The starting design is a 63-residue minibinder that lays its second helix across a largely hydrophobic face of a transposase family protein from Cupriavidus, with its first helix adding contacts at the edges. All structures and binding effects described here come from computation, not experiment.

Target sequence: MRQVLGGIDRILARVGKRVASSDACGETITVEACSTVRAAPCPACRRWSNRLHGRYVRRLEERPMLEQRVVLAVEVRRFKCANAGCSRRTFAENIHA

Starting design: QNQFIIDLKKIIEYYKKKLKYNKRRYEKLKKKGSPKAQEIKKIIKYLAIIYMLLKFILRLIQD

Computed backbone of the complex, before any changes:
């Protein structure tokens, strides 16, 4: 497990993410993922912001191939755009949110 | 960059095929009542986690 996840950890790090935990509860395996950096770039002006405006968890699920369900619980942070000239006042960090 | 996305898609397909293969193995062994079915179920669990994480990464870079 650890050796396989080692390669995945590197790939995740390239997109600013890491696995925070994994847990098996009943028929569901939940893998929690979060960001490795405190800031994110605005999708409109691309200026990085560290002004946190909120956070929530988005659950991503594929159809189970067995009785086990695997849910990826991704922390999504929202930020205030740091660029006063930007058309966006707030934005979510990029996870297709 | 584009090559990274191409390579990632190939890796995702590889794990998708391994999941399908191991699901068929599991069902055959479960039907026979073989205790090896539980070992295969563990393999499927790990492959499913890897598959989900890889698809998540792809979604992040294609957005």
């Amino acid at each position: 497990m650890r050796q396989v996840l080692g390669g995945i950890d590197r790939i995740l790090a390239r997109v600013g993410k890491r696995v925070a935990s994994s847990d098996a509860c009943g028929e569901t395996i939940t893998v929690e993922a979060c960001s490795t950096v405190r800031a994110a770039p605005c999708p409109a002006c691309r200026r990085w912001s560290n002004r946190l405006h909120g956070r929530y968890v988005r659950r991503l699920e594929e159809r189970p191939m067995l009785e086990q369900r695997v849910v990826l619980a991704v922390e999504v942070r929202r930020f205030k755009c740091a660029n006063a000239g930007c058309s966006r006042r707030t934005f979510a960090e990029n996870i297709h949110a | 960059q584009n090559q990274f996305i191409i390579d990632l898609k190939k890796i995702i397909e590889y794990y998708k095929k391994k999941l399908k293969y191991n699901k068929r193995r599991y069902e055959k062994l479960k039907k026979k009542g073989s205790p090896k079915a539980q070992e295969i179920k563990k393999i499927i669990k790990y492959l499913a986690i890897i598959y989900m994480l890889l698809k998540f990464i792809l979604r992040l870079i294609q957005d």

In the middle of the interface, the binder's Ile50, Leu53, Leu54 and Ile57 rest on the target helix that carries Ile8, Ile11, Leu12 and Val15. The binder's Ile49, Met52 and Phe56 reach the neighboring strands. At one end, binder Leu19, Lys23 and Ile44 meet the target loop around Met65 and Leu66. At the other, binder Leu60 and Asp63 meet the target's tail at Ile95 and His96. This design is the first template, and any mutant that outperforms the template replaces it.

K30S+I44L+L53Y+I57R underperforms the template in silico, and no reliable bound structure emerges. Binder Lys30 has no persistent contact to lose, and Ile44 lies against target Leu66. The other two swaps are more central: Leu53 sits on target Ile8, Val19 and Leu72, and Ile57 on target Ile11, Leu12 and Val15. Putting a bulky tyrosine and a charged arginine on this nonpolar surface is a plausible cause, but the four swaps cannot be judged separately.

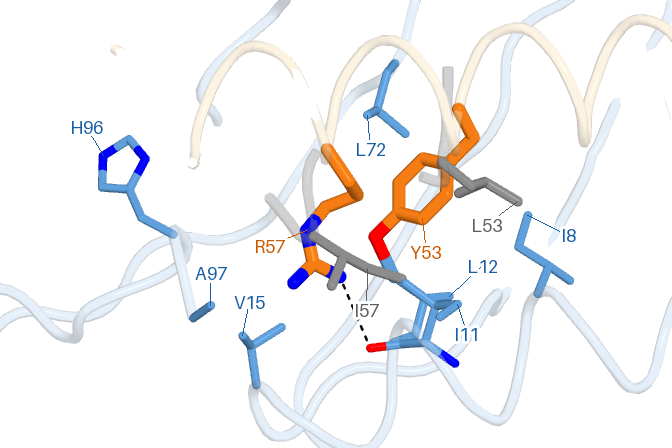
L53Y and I57R near target Ile8, Ile11, Leu12, Val15 and Leu72, with old side chains in gray, new ones in orange and target residues in blue. Only one of the repeated predictions is pictured each time, with dashes for its possible hydrogen bonds; a bond that most other predictions lack is treated as absent in the text.

K41L leaves predicted affinity about where it was. In the template, binder Lys41 forms a salt bridge with target Glu67, whereas the leucine only grazes target Leu66. Elsewhere, binder Lys23 picks up target Leu66 and binder Leu53 loses target Leu72. The salt bridge appears dispensable, as ion pairs at the edge of an interface often are when water competes for them. Lys41 stays.

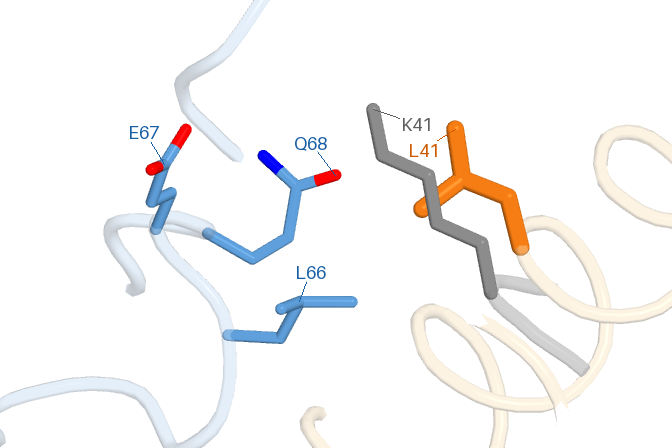
K41L beside target Leu66, Glu67 and Gln68.

I44F performs on a par with the template in silico. Binder Ile44 lies against target Leu66, and the larger phenylalanine covers Met65 as well. The loop seems to have room for an aromatic ring without rewarding it, so the swap is dropped.

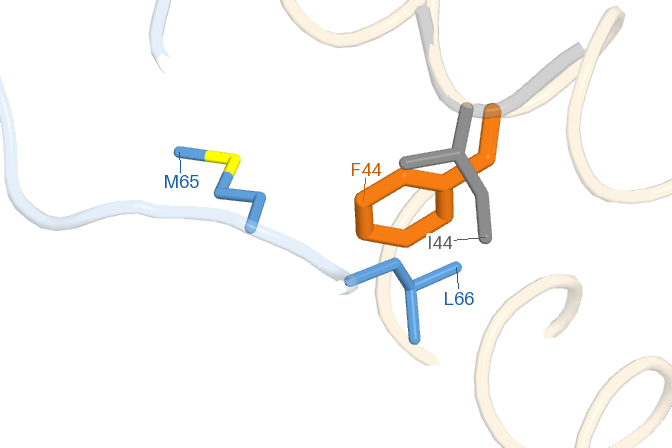
I44F with target Met65 and Leu66.

With K55N, predicted affinity is again essentially unchanged. Binder Lys55 rests against target Glu62 and pairs with its charge, while the shorter, neutral asparagine hardly reaches it. Binder Ile49 gains a contact with target Met1. This salt bridge also seems to contribute little on balance, and the template is unaltered.

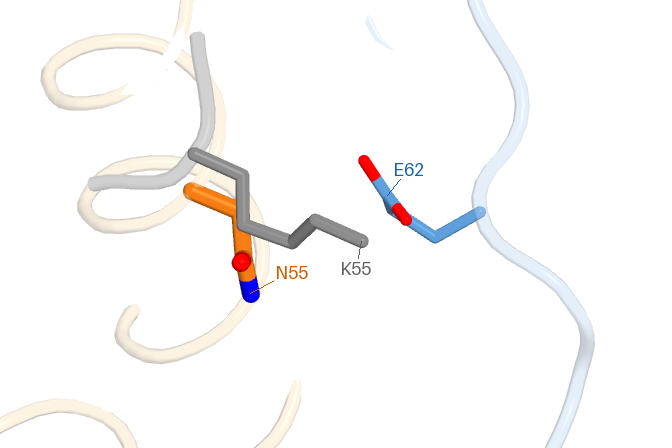
K55N opposite target Glu62.

L53S makes no clear difference in silico. Of the leucine's target partners, Ile8, Val19 and Leu72, the serine retains only Ile8. The binder also loses the salt bridge from Lys41 to target Glu67, the contact from Met52 to target Glu61, and that from Leu60 to target Val15. The contacts do not explain why so much can go at no evident cost. The template keeps Leu53.

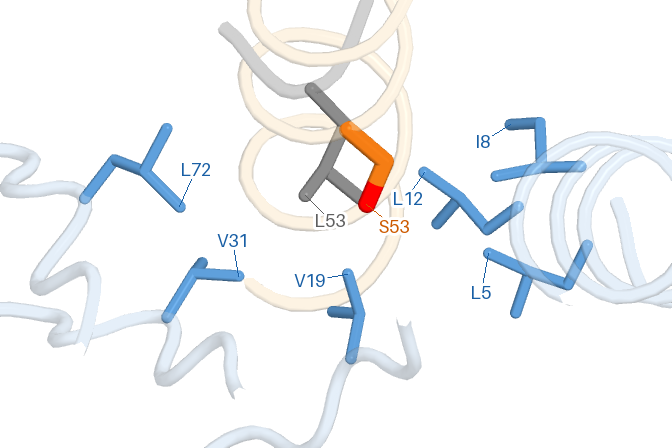
L53S among target Ile8, Leu12, Val19, Val31 and Leu72.

L60A has lower predicted affinity than the template, and its placement on the target becomes uncertain. Binder Leu60, near the end of the second helix, spans target Val15, Lys17 and Ile95. Alanine is probably too short to bridge these residues, which suggests that this end of the helix needs a side chain with some reach. The swap is set aside.

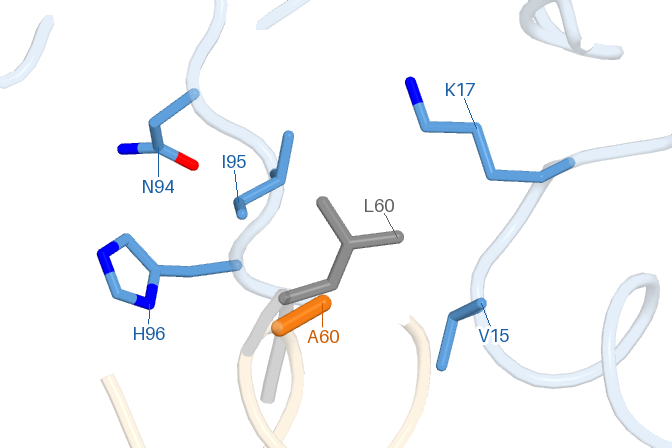
L60A near target Val15, Lys17, Ile95 and His96.

F56V underperforms in silico and likewise yields no dependable pose. Binder Phe56 fits among the target's Leu12, Lys17, Leu60, Leu72 and Val74, where the target helix meets the strands. Valine cannot fill the space of an aromatic ring, and its branching next to the backbone suits a helix less well. The likely reading is that Phe56 anchors the interface, and it stays.

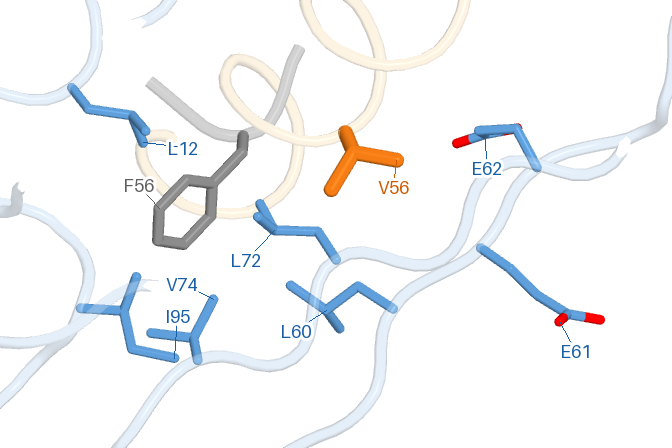
F56V amid target Leu12, Leu60, Leu72 and Val74.

I57A outperforms the template in silico. Binder Ile57 presses on target Ile11, Leu12 and Val15, and alanine only brushes them. Meanwhile, Leu8 in the binder's first helix gains a contact with target Ile11, and binder Lys41 trades target Glu67 for Glu27 as its salt-bridge partner. A smaller side chain may let the binder settle more comfortably against the target helix, and alanine also favors helical structure. This mutant becomes the template.

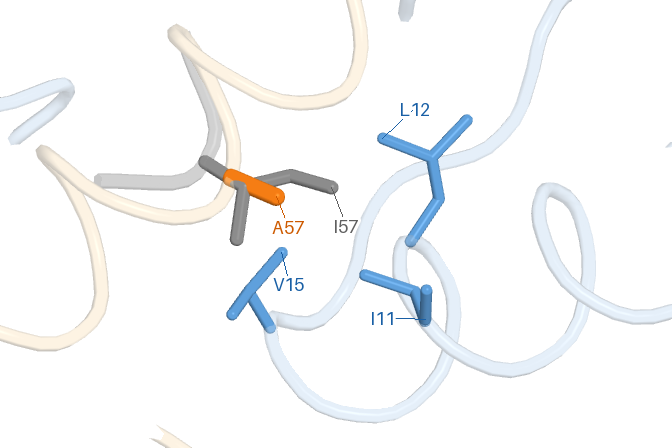
I57A facing target Ile11, Leu12 and Val15.

For F4L+Y46F+L60F+D63L, predicted affinity is far lower. Binder Phe4 lies on target Ile11 and Arg14, but leucine keeps just a faint touch on Arg14. Phe46 makes firmer contact with target Met1 than the tyrosine does, and Leu63 meets target His96 as the aspartate does. At binder position 60, phenylalanine retains target Val15, Lys17 and His96 but gives up Ile95, and nearby Phe56 loses the target's Leu60. Either the smaller residue at position 4 or the ring at position 60 could be costly, though neither is isolated here. None of these swaps is kept.

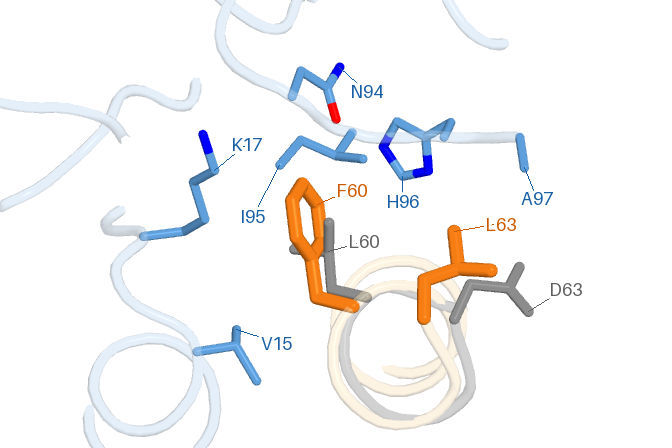
L60F and D63L near target Val15, Lys17, Ile95 and His96.

L60Q raises predicted affinity by a large margin. Like the leucine, binder Gln60 lies against target Val15, Lys17 and His96. It lets go of Ile95 but adds a hydrogen bond to the backbone of His96. Farther away, binder Lys41 regains its salt bridge with target Glu67, Ile44 reaches target Met65 as Leu19 leaves it, and Ile49 reaches target Val70. Glutamine plausibly succeeds because it offers both a stem long enough to pack and an amide tip that can bond to the loop's backbone. The template now carries I57A+L60Q.

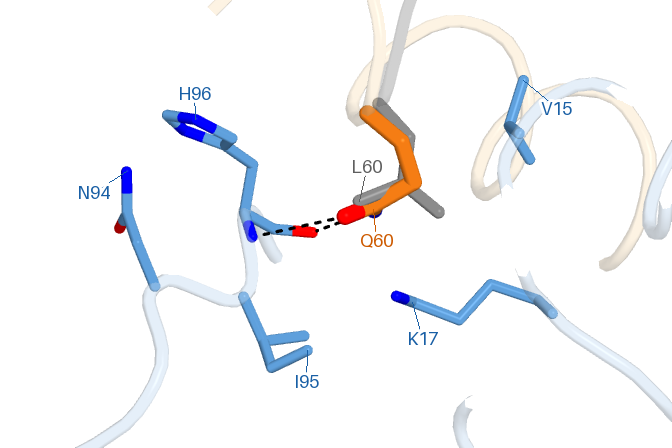
L60Q with target Val15, Lys17, Ile95 and His96.

I11M is roughly level with the template in silico. The binder's Ile11, in the first helix, only skims the target's own Ile11. Methionine makes fuller contact, but binder Leu8 loses its hold on the same target residue. One contact appears simply to replace another, and the swap is not adopted.

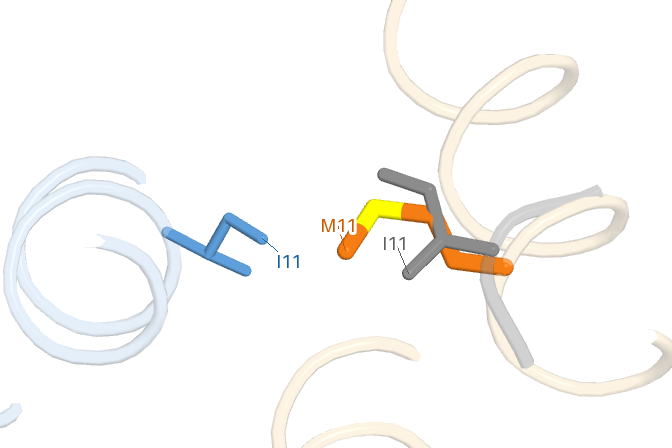
The binder's I11M beside the target's Ile11.

A57E underperforms the template badly in silico. Where alanine lightly touches target Ile11, Leu12 and Val15, glutamate lies against Val15 and Lys17 and forms a salt bridge with the latter. The whole binder shifts, bringing its Phe4 to target His96, Tyr26 to target Glu67 and Leu53 to target Leu12. In the process, binder Leu8 loses target Ile11, Ile49 loses target Val70, and Lys41 loses its pairing with target Glu67. A carboxylate is probably ill suited to the nonpolar patch, and the new salt bridge does not make up for the displacement. Ala57 remains.

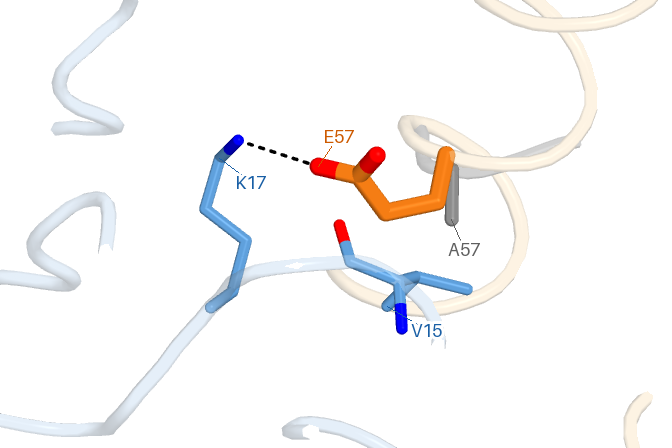
A57E near target Val15 and Lys17, with the old binder superimposed on the new pose.

L53M gives lower predicted affinity. In this template, binder Leu53 contacts target Ile8 and Val19. Methionine keeps Ile8, leaves Val19 and extends to Leu12, Val31 and Leu72. Binder Ala57 draws closer to target Val15, while binder Ile50 loses target Ile8. Since serine is tolerated here in the starting design, the position may gain little from being filled, and a longer, more flexible chain may disturb its neighbors' packing. The template again keeps its leucine.

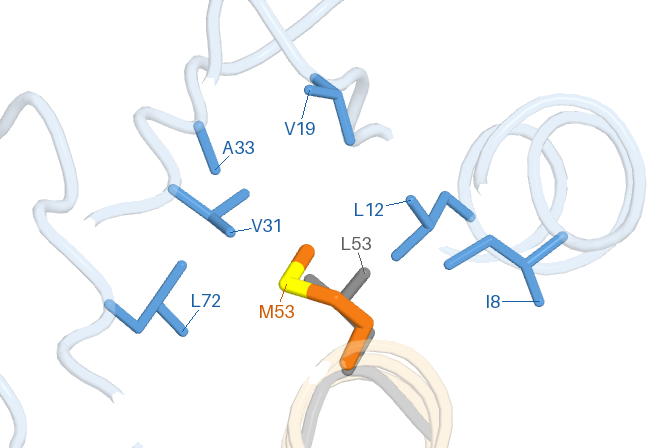
L53M among target Ile8, Leu12, Val19, Val31 and Leu72.

F4M+Y26F+I49L+Q60H falls far below the template in predicted affinity. Binder Met4 holds target Arg14 but not Ile11, the ring at position 26 moves from target Met65 to Leu66, and Leu49 adds target Leu5 and Val31 to its contacts with Ile29 and Val70. Binder His60 preserves the glutamine's packing and adds target Ile95, but lacks the hydrogen bond to the His96 backbone. Other losses include binder Leu53 on target Val19 and binder Phe56 on target Ile95. The missing hydrogen bond is a reasonable suspect, although any of the four swaps could contribute. All are discarded.

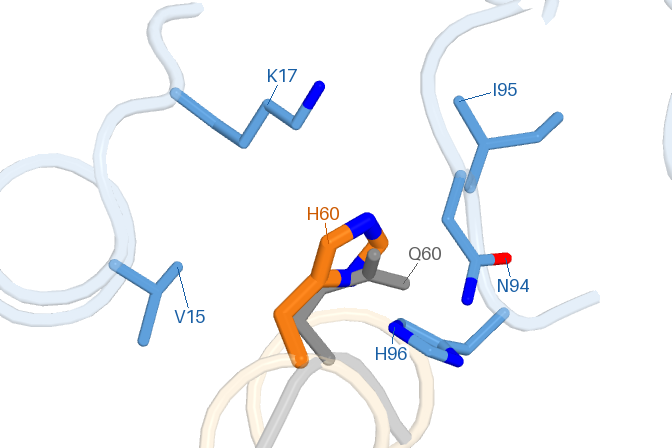
Q60H near target Val15, Lys17, Ile95 and His96.

Y14F+A48M+I61A+D63Q outperforms the template in silico. Binder Ala48 touches only target Pro64, whereas methionine stretches over Pro64, Met65, Gln68 and Val70. Binder position 14 has no lasting target contact with either ring, Ala61 eases off target Val15, and Gln63 keeps the contact with target His96. The salt bridge between binder Lys41 and target Glu67 disappears. The added packing of Met48 is the most visible explanation, but it is not tested alone, so the gain belongs to the set. All four swaps enter the template.

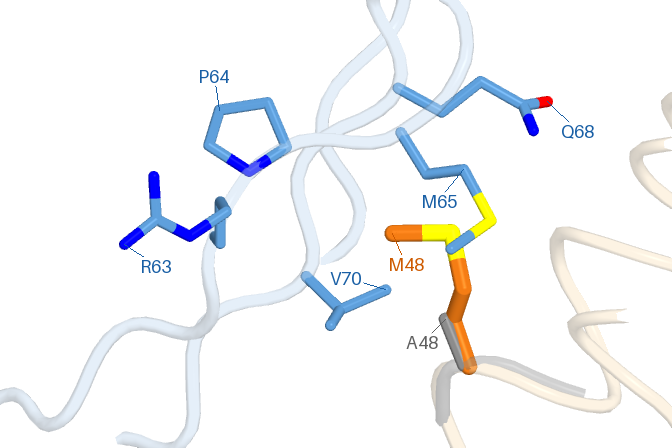
A48M with target Pro64, Met65, Gln68 and Val70.

Q60F lowers predicted affinity sharply. The phenylalanine lies on target Val15, Lys17 and Ile95, but forfeits both the glutamine's packing against His96 and its backbone hydrogen bond. Binder Met52 also exchanges target Val31 and Val71 for Glu61, Phe56 loses the target's Leu60, and Tyr46 gains target Val4. This single swap supports the inference that hydrophobic bulk cannot substitute for the amide at position 60, and Gln60 is retained.

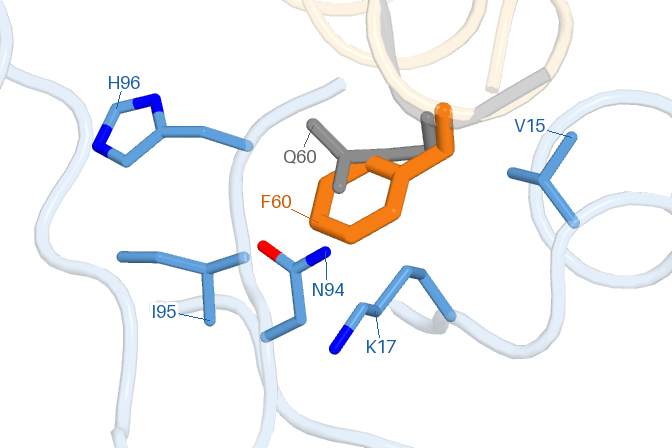
Q60F near target Val15, Lys17, Ile95 and His96.

The best design overall is the starting sequence with Y14F+A48M+I57A+L60Q+I61A+D63Q. Its predicted affinity is far higher than that of the start, and its interface is modelled with confidence.

Final design: QNQFIIDLKKIIEFYKKKLKYNKRRYEKLKKKGSPKAQEIKKIIKYLMIIYMLLKFALRQAQQ

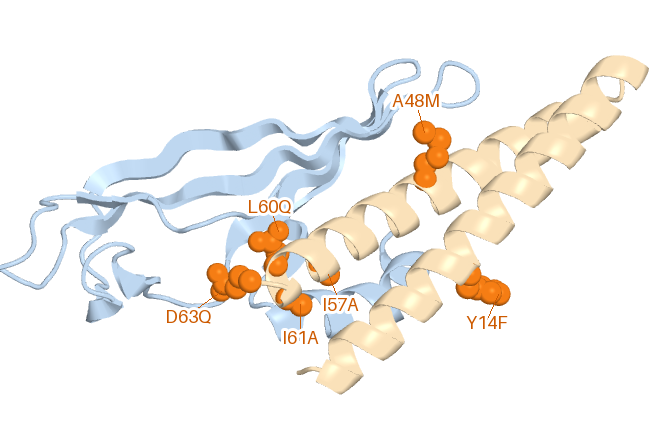
The whole final complex, with the target in pale blue, the binder in pale orange and the side chains that differ from the start as orange spheres.

The predictions favor a binder helix with a nonpolar center and a polar attachment to the target's tail. Binder position 56 calls for a large hydrophobic side chain such as phenylalanine, seated by the target's Leu60, Leu72 and Val74. Position 57 does best with a small residue facing target Ile11, Leu12 and Val15. Position 60 favors glutamine, which packs on target Val15 and bonds to the backbone of His96. Methionine at position 48, across the target's Pro64 loop, is worth keeping along with the swaps that accompany it. Binder Ile49, Ile50, Met52 and Leu54 complete the modelled hydrophobic face, and Arg59 adds a hydrogen bond to the backbone of target Ala97, though none of these is tested alone.

The predictions argue against valine at binder position 56, glutamate at 57, alanine or phenylalanine at 60, and methionine at 53. They show little dependence on the salt bridges of binder Lys41 and Lys55, and no reward for phenylalanine at 44 or methionine at 11. On this target, touching more residues does not by itself raise predicted affinity, and the fit of each side chain's size and polarity to its site appears to matter more.